The starting design is a 65-residue minibinder, two helices joined by a loop, set against a 2-oxoacid dehydrogenase acyltransferase catalytic domain-containing protein from Clostridia. All structures and binding outcomes here are computed predictions, not experimental measurements.

Target sequence: MAKKKKKHEKAAENAGEMNVSLPTAPAKKRKRRFGDRKDGRRLRTLHPMVSMMPYIMPRRSDACNTYADSFCIDKTDAYCRRKRKEGKPDFGILYVIIAAYVRTISQRPAINRFVSGQKIYARNHISVLMVIKREMSLDAPDTSIKVFFEPTDTIDDVYEKFNKAIRENAKLNEKNKFDKYAKAFSLIPGLLLRWTMKFINFLDYFGWLPRALLDISPMHASMIITSMGSLGIKPIYHHIYDFGNLPVFLAYGTKRTEHTLDKNGNIVTHKYVDLKAVTDERICDGYYYASAFKMFKRFVENPELLERPPEEVYEDID

Starting design: SDEKIEALKAALEETIAELEAILAENGMSFDPYGGDPDEKTVKEMTKLADRIMDLMIEIQEEAEK

Here is the predicted structure of the unmutated complex.
């Protein structure tokens, strides 16, 4: 069990010390059972064919499926402009996409599953890792921000949580706990350093990484999202890593305008954003993913639906 | 101190070797794919893995003074 850091009473240090907004409440009131992990409960009622998938495809990189779509963002873009005028100056489509995904998990919890140790788990929390460029230069390394959400979070909650995390990351300064573990590994005698990642993978396979490390790990999250819009390019399919437990990687591209003619010869202008996703096919079937992504698209295209909490939050199977 | 760090490293190596022995008894290695050890063995290995992580943190903390 991870210990609470009572000595960290410096301003906001606990929330931003590792570029991570820690979970504010437990995801569930379930008791841990044998085979559960610190970050997820083992699913025990899966159909046998589903339970066998991690043995057929033991590596996440071999289990990738790809999905591409385009979102008409006419309403979304207008919504973001209105929110900026209402006192949320950094409000953009990124927050709509994140909020839509969190809401989709609340309605389709299986997309938040993960595979580890050739077993399938229901993830305890919702977390999103965003890869950001600090706009220093193309030479500057990317940084990442991981934020935890509740399935009941509204789009305003998502904005506030993520914006707070971005501000705290921009201050730099707090030592990353992930770096602390990495430094500890570097002190192991020379030959053992060559397997540092292999050993970490071994610990993760059995769920033996400490919770403090899992909470800050960029590869242990519900979803990674990256914007190609700041680079002016279309999205790419980014494979999902064998290390960690990431089930979904989303990339979206720059806004693009299409001009078409209607029946009367009038010019009709629509704005679009392209999305590409890579998913772990082992966690749920293609019909379930299709249902989830249709819902996700509806939320992205109609962000006002995200202003109120959901009427119900669905739990994954036992 | 360097002496304390060396003692901690020795304890770490011993603990890793202990875990390795249990893996070998179960036909496994640090590449564990395909292994399915029973609950008692998993609990024993869990204690050793926790010890390994604790030792790694102690080494780092001692190195930073």

The binder covers a largely hydrophobic, helical surface. Its loop lays F30 against target W195, F199 and F202, while P32 and Y33 reach target Y205. Its second helix runs from target F34, past W208, to K180, and its first helix adds contacts around target L187 and F202.

## Design 1: F30V

The loop substitution F30V is predicted to impair binding. The binder's phenylalanine rests among three aromatic target residues, W195, F199 and F202, and valine is probably too short to span them. This variant has no reliable placement on the target, so its contacts cannot be read. F30 stays.

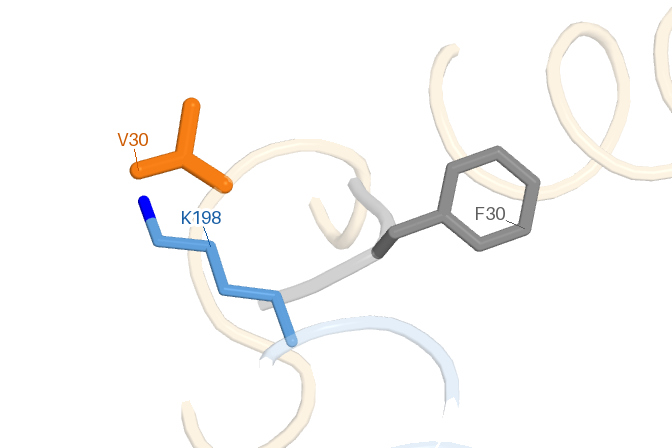
F30V near target K198, with the old binder laid onto the new pose, the old side chain in gray, the new in orange and the target in blue. These views use one predicted model apiece and draw its polar contacts as dashes; the text goes by what most predictions agree on, which may be fewer bonds.

## Design 2: E39V, M45F, T46V

With E39V, M45F and T46V in the second helix, computed binding goes down. Originally, binder E39 lies against target F34, M45 against target F206 and W208, and T46 hydrogen-bonds to that tryptophan. Valine cannot make this side-chain bond, and phenylalanine is less adaptable than methionine. Either might matter, but the new pose is uncertain and the three substitutions cannot be separated.

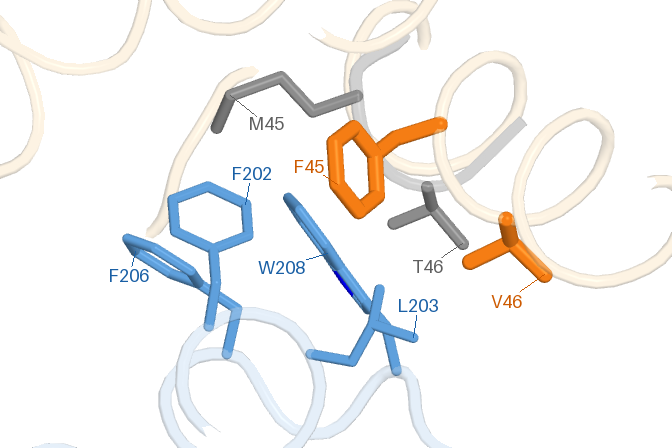
M45F and T46V with target F202, L203, F206 and W208.

## Design 3: V42Y

V42Y, early in the second helix, makes the modelled interaction stronger. Valine touches only target F34. Tyrosine keeps that contact, extends to target F206 and W208, and hydrogen-bonds to the F206 backbone. A large ring with a polar tip appears well suited to bridging these aromatic residues.

The backbone of binder P32 and G34 also gains hydrogen bonds to target Y205, although binder M56 leaves target F199. This becomes the best design so far, and Y42 is carried forward.

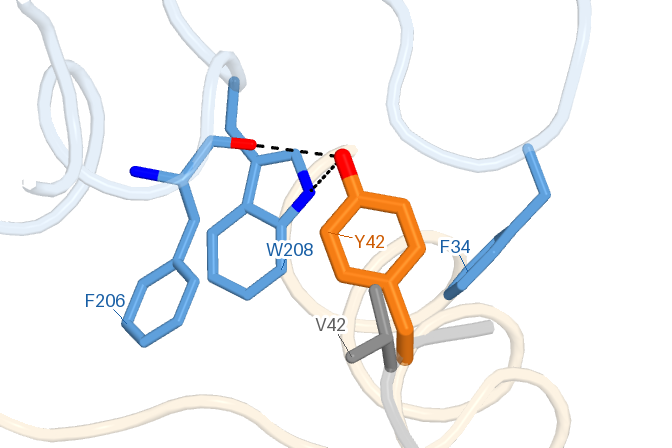
V42Y with target F34, F206 and W208.

## Design 4: Y42M, A49F

Computed binding goes down sharply when Y42M is paired with A49F. Methionine lacks the ring and hydroxyl that binder Y42 offers to target F34, F206 and W208. Two turns along the helix, binder A49 already touches target W208, so phenylalanine may crowd it. Both explanations are tentative, since no dependable pose emerges. Neither substitution is kept.

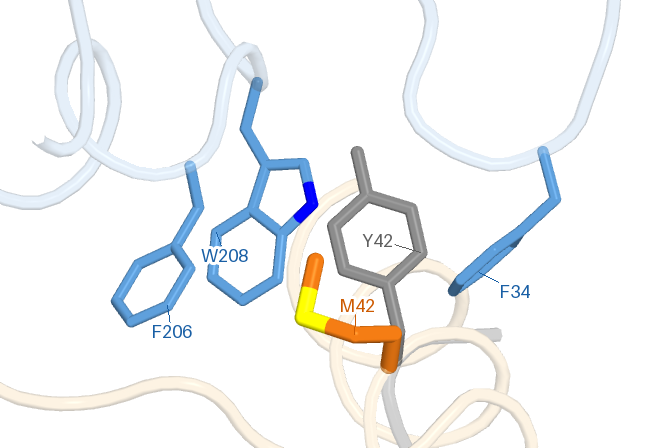
Y42M beside target F34, F206 and W208.

## Design 5: G35V, E39M

Combining G35V in the loop with E39M in the second helix weakens the modelled interaction. The backbone of binder G35 hydrogen-bonds to target Y205, whereas valine only grazes that residue, and binder P32 loses its bond to it too. Methionine at 39 meets target F34 just as glutamate does. The contacts suggest that a branched side chain disturbs the loop, though G35V is not tested alone.

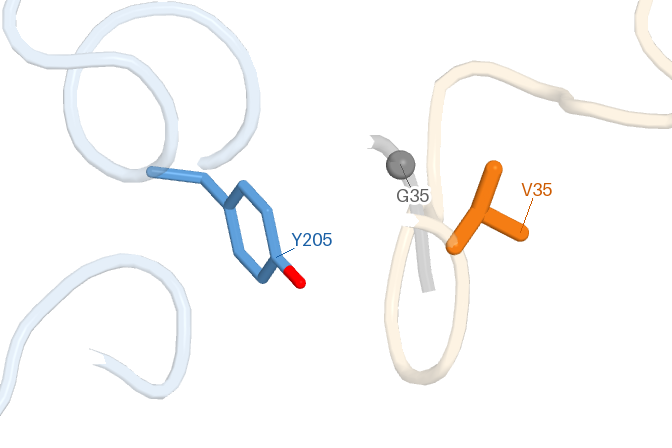
G35V next to target Y205.

## Design 6: E25K, T46I, A49F

Together, E25K, T46I and A49F are predicted to impair binding severely. Binder E25, in the first helix, has no lasting target contact, while T46 and A49 both face target W208. Isoleucine removes the threonine's hydrogen-bonding hydroxyl, and phenylalanine adds bulk nearby. The binder cannot be placed with confidence, but a second large drop involving A49F suggests limited room at 49.

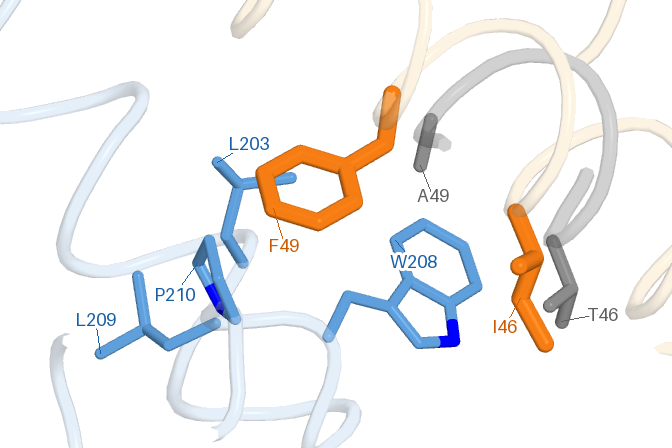
A49F and T46I with target L203, W208, L209 and P210.

## Design 7: A49S, E61S

The modelled interaction gets weaker with A49S and E61S, both in the second helix. Serine at 49 still touches target W208 but brings a polar group to a hydrophobic surface. Serine at 61 gives up the glutamate's salt bridge to target K180. Either change could be responsible, as could serine's lower tendency to form helices. Design 3 remains the best design so far.

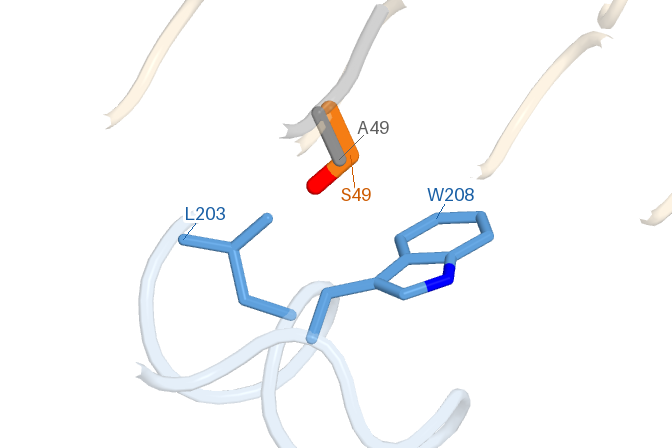
A49S with target L203 and W208.

## Design 8: K9V, Y33L, Y42Q

K9V, Y33L and Y42Q send computed binding down. In the first helix, position 9 contacts target P189 with either side chain. In the loop, Y33 rests on target P58 and Y205, which leucine merely brushes. Glutamine at 42 retains target F34 but loses F206 and W208, and binder I59 also parts from target L187. Removing two aromatic rings is the likely cost, with the share of each unknown.

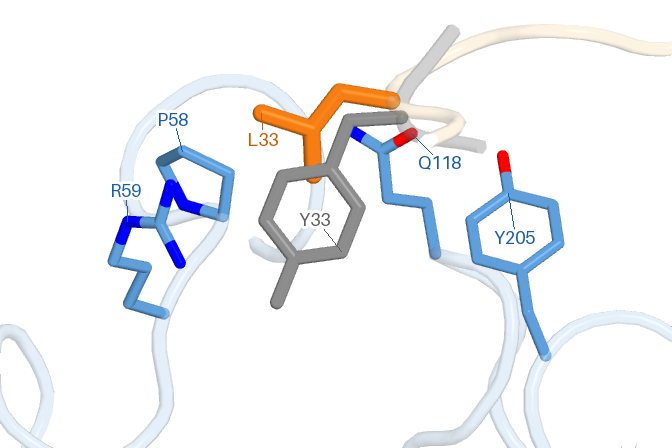
Y33L among target P58, R59, Q118 and Y205.

## Design 9: T46K, Q60Y

With T46K and Q60Y in the second helix, the modelled interaction gets much stronger. Lysine loses the threonine's hydrogen bond to target W208 but still lies against it, plausibly through its long hydrocarbon stem. Tyrosine at 60 touches only target A184, where glutamine also reaches K180 and K183.

Packing shifts elsewhere as well. Binder I16, M45 and A49 gain target W195, F206 and F199 respectively, while binder M53 and I57 leave target Y181 and M56 leaves target A184. The binder may be settling closer to the aromatic patch, though this design alone cannot say which substitution is responsible. Both are carried forward in the new best design so far.

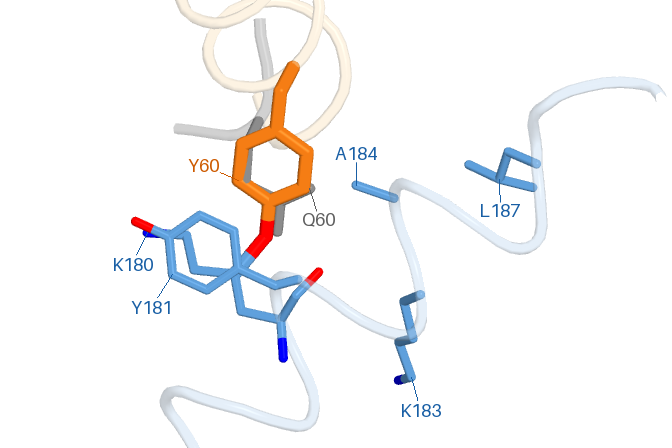
Q60Y with target K180, Y181, K183, A184 and L187.

## Design 10: Y60Q

The reversal Y60Q leaves computed binding about the same. Tyrosine's contact with target A184 disappears, and glutamine finds no stable partner. Because this variant differs from design 3 only by T46K, it points to the lysine as the main source of the gain in design 9. That design remains the best so far, so Y60 stays.

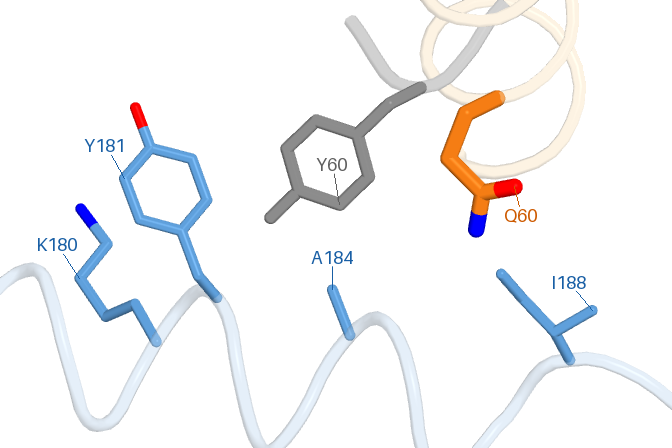
Y60Q with target K180, Y181, A184 and I188.

## Design 11: P32D, M45I

P32D in the loop and M45I in the second helix are predicted to impair binding greatly. Proline nestles against target F202, Y205 and F206, with a backbone hydrogen bond to Y205, and aspartate holds none of these. Isoleucine at 45 keeps target W208 but trades F206 for F202.

Binder Y33 shifts from target P58 and Q118 to F202 and F206, and a new salt bridge between binder D31 and target K198 does not make up the loss. Replacing a rigid, nonpolar residue with a charged one probably unseats the loop, although M45I may contribute.

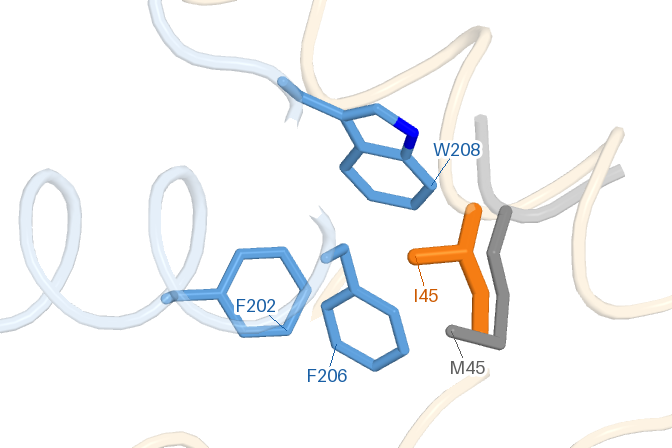
M45I with target F202, F206 and W208.

## Design 12: F30Y, M56E

Computed binding goes down with F30Y and M56E. Tyrosine in the loop keeps target W195, F199 and F202, losing only K198. Glutamate at 56, in the second helix, touches target I188 where methionine touches F199. Binder A49 also loses target F199, and binder G35 loses its bond to target Y205. Placing a charge or a hydroxyl against nonpolar residues may be costly, but the two effects are not separated.

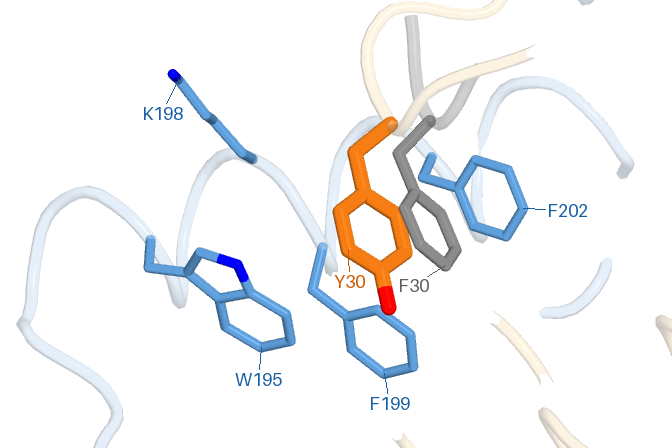
F30Y with target W195, K198, F199 and F202.

## Design 13: Y42E

On its own, Y42E makes the modelled interaction weaker. Glutamate still reaches target F34, F206 and W208, but lacks the hydrogen bond that tyrosine makes to W208 in the best design so far. New contacts elsewhere, including a salt bridge from binder D31 to target R59, do not compensate. Touching the same neighbours is evidently not enough: a carboxylate probably suits this aromatic cluster less well than a ring does.

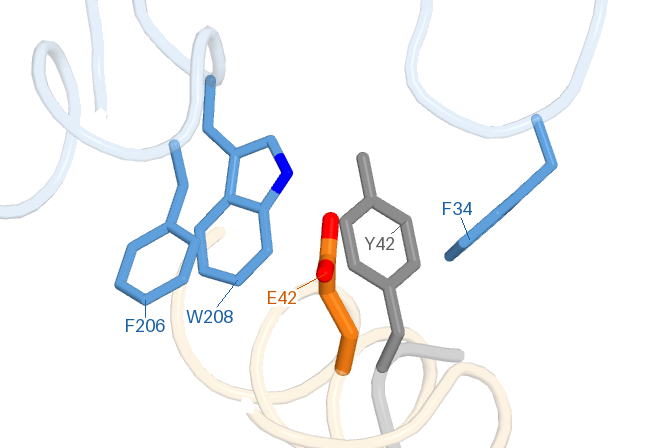
Y42E with target F34, F206 and W208.

## Design 14: Y42E, A49F, Y60Q

When Y42E comes with A49F and Y60Q, computed binding goes down steeply. Of the tyrosine's partners, glutamate now keeps only target W208. Phenylalanine at 49 adds target L203 to alanine's contacts with F199 and W208, while binder M53 loses L203. Glutamine at 60 touches target K183 and L187 as well as A184.

Since Y60Q alone is neutral and Y42E alone costs less, A49F probably deepens the drop, perhaps by displacing neighbouring side chains from the target. Design 9 is still the best design so far.

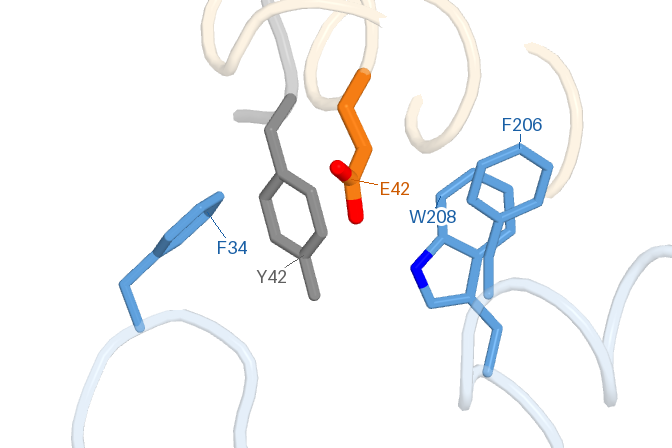
Y42E in the triple variant, with target F34, F206 and W208.

## Design 15: G35A, D36W, I57N

G35A and D36W in the loop, with I57N in the second helix, are predicted to improve binding. Alanine preserves the backbone hydrogen bond to target Y205 that valine loses in design 5. Binder D36 only skims target K119, whereas tryptophan spreads across target F34, G35, R42, Y205 and F206. Position 57 goes from no persistent contact to a faint one with target Y181.

Binder Y33 gains packing and a hydrogen bond with target Y55. Meanwhile, binder F30 loses target F199, and P32 loses target F206 and its bond to Y205. The broad tryptophan ring is the most plausible source of the gain, but no variant isolates it. All three substitutions are kept.

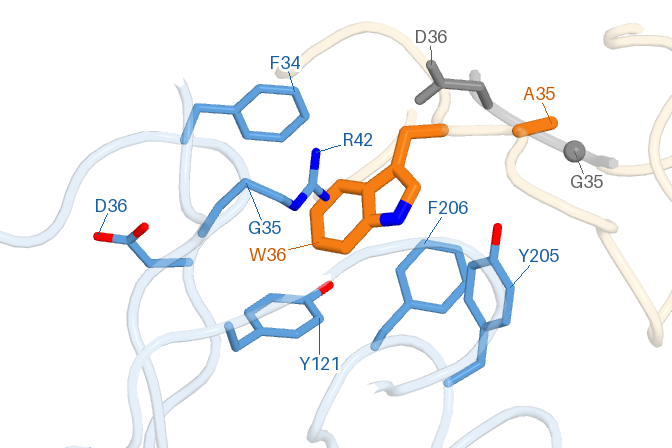
Binder D36W and G35A with target F34, G35, D36, R42, Y121, Y205 and F206.

## What this target wants

Design 15 is the best overall, with a confidently modelled interface and much stronger predicted binding than the start. It carries G35A, D36W, V42Y, T46K, I57N and Q60Y.

Final design: SDEKIEALKAALEETIAELEAILAENGMSFDPYGAWPDEKTYKEMKKLADRIMDLMNEIYEEAEK

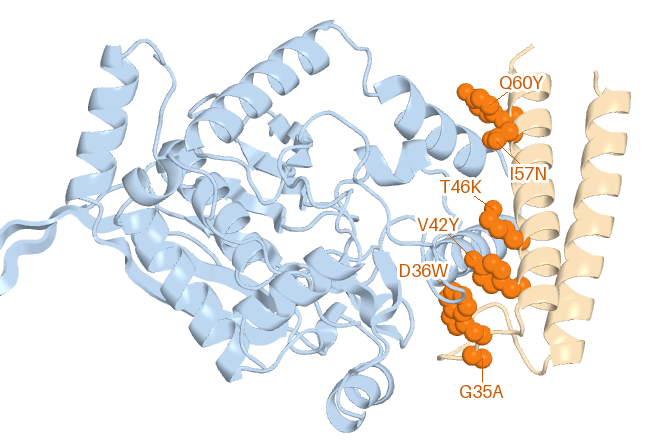
The final complex, with the target in pale blue, the binder in pale orange and side chains that differ from the start as orange spheres.

The predictions favor a binder that covers the target's aromatic surface, formed by F34, W195, F199, F202, Y205, F206 and W208. On the binder's second helix, the clearest preferences are tyrosine at 42, bridging target F34, F206 and W208, and lysine at 46, lying against target W208. In the loop, phenylalanine is preferred to valine at 30. Evidence from combined substitutions also supports proline at 32, aromatic rings at 33 and 36, glycine or alanine at 35, and alanine at 49. Position 60 accepts glutamine or tyrosine.

The predictions argue against removing the rings at binder positions 30 and 42. With less certainty about individual causes, they also disfavor bulk at 49, branching at 35, and acidic side chains at 32 or 56, where the binder faces hydrophobic parts of the target.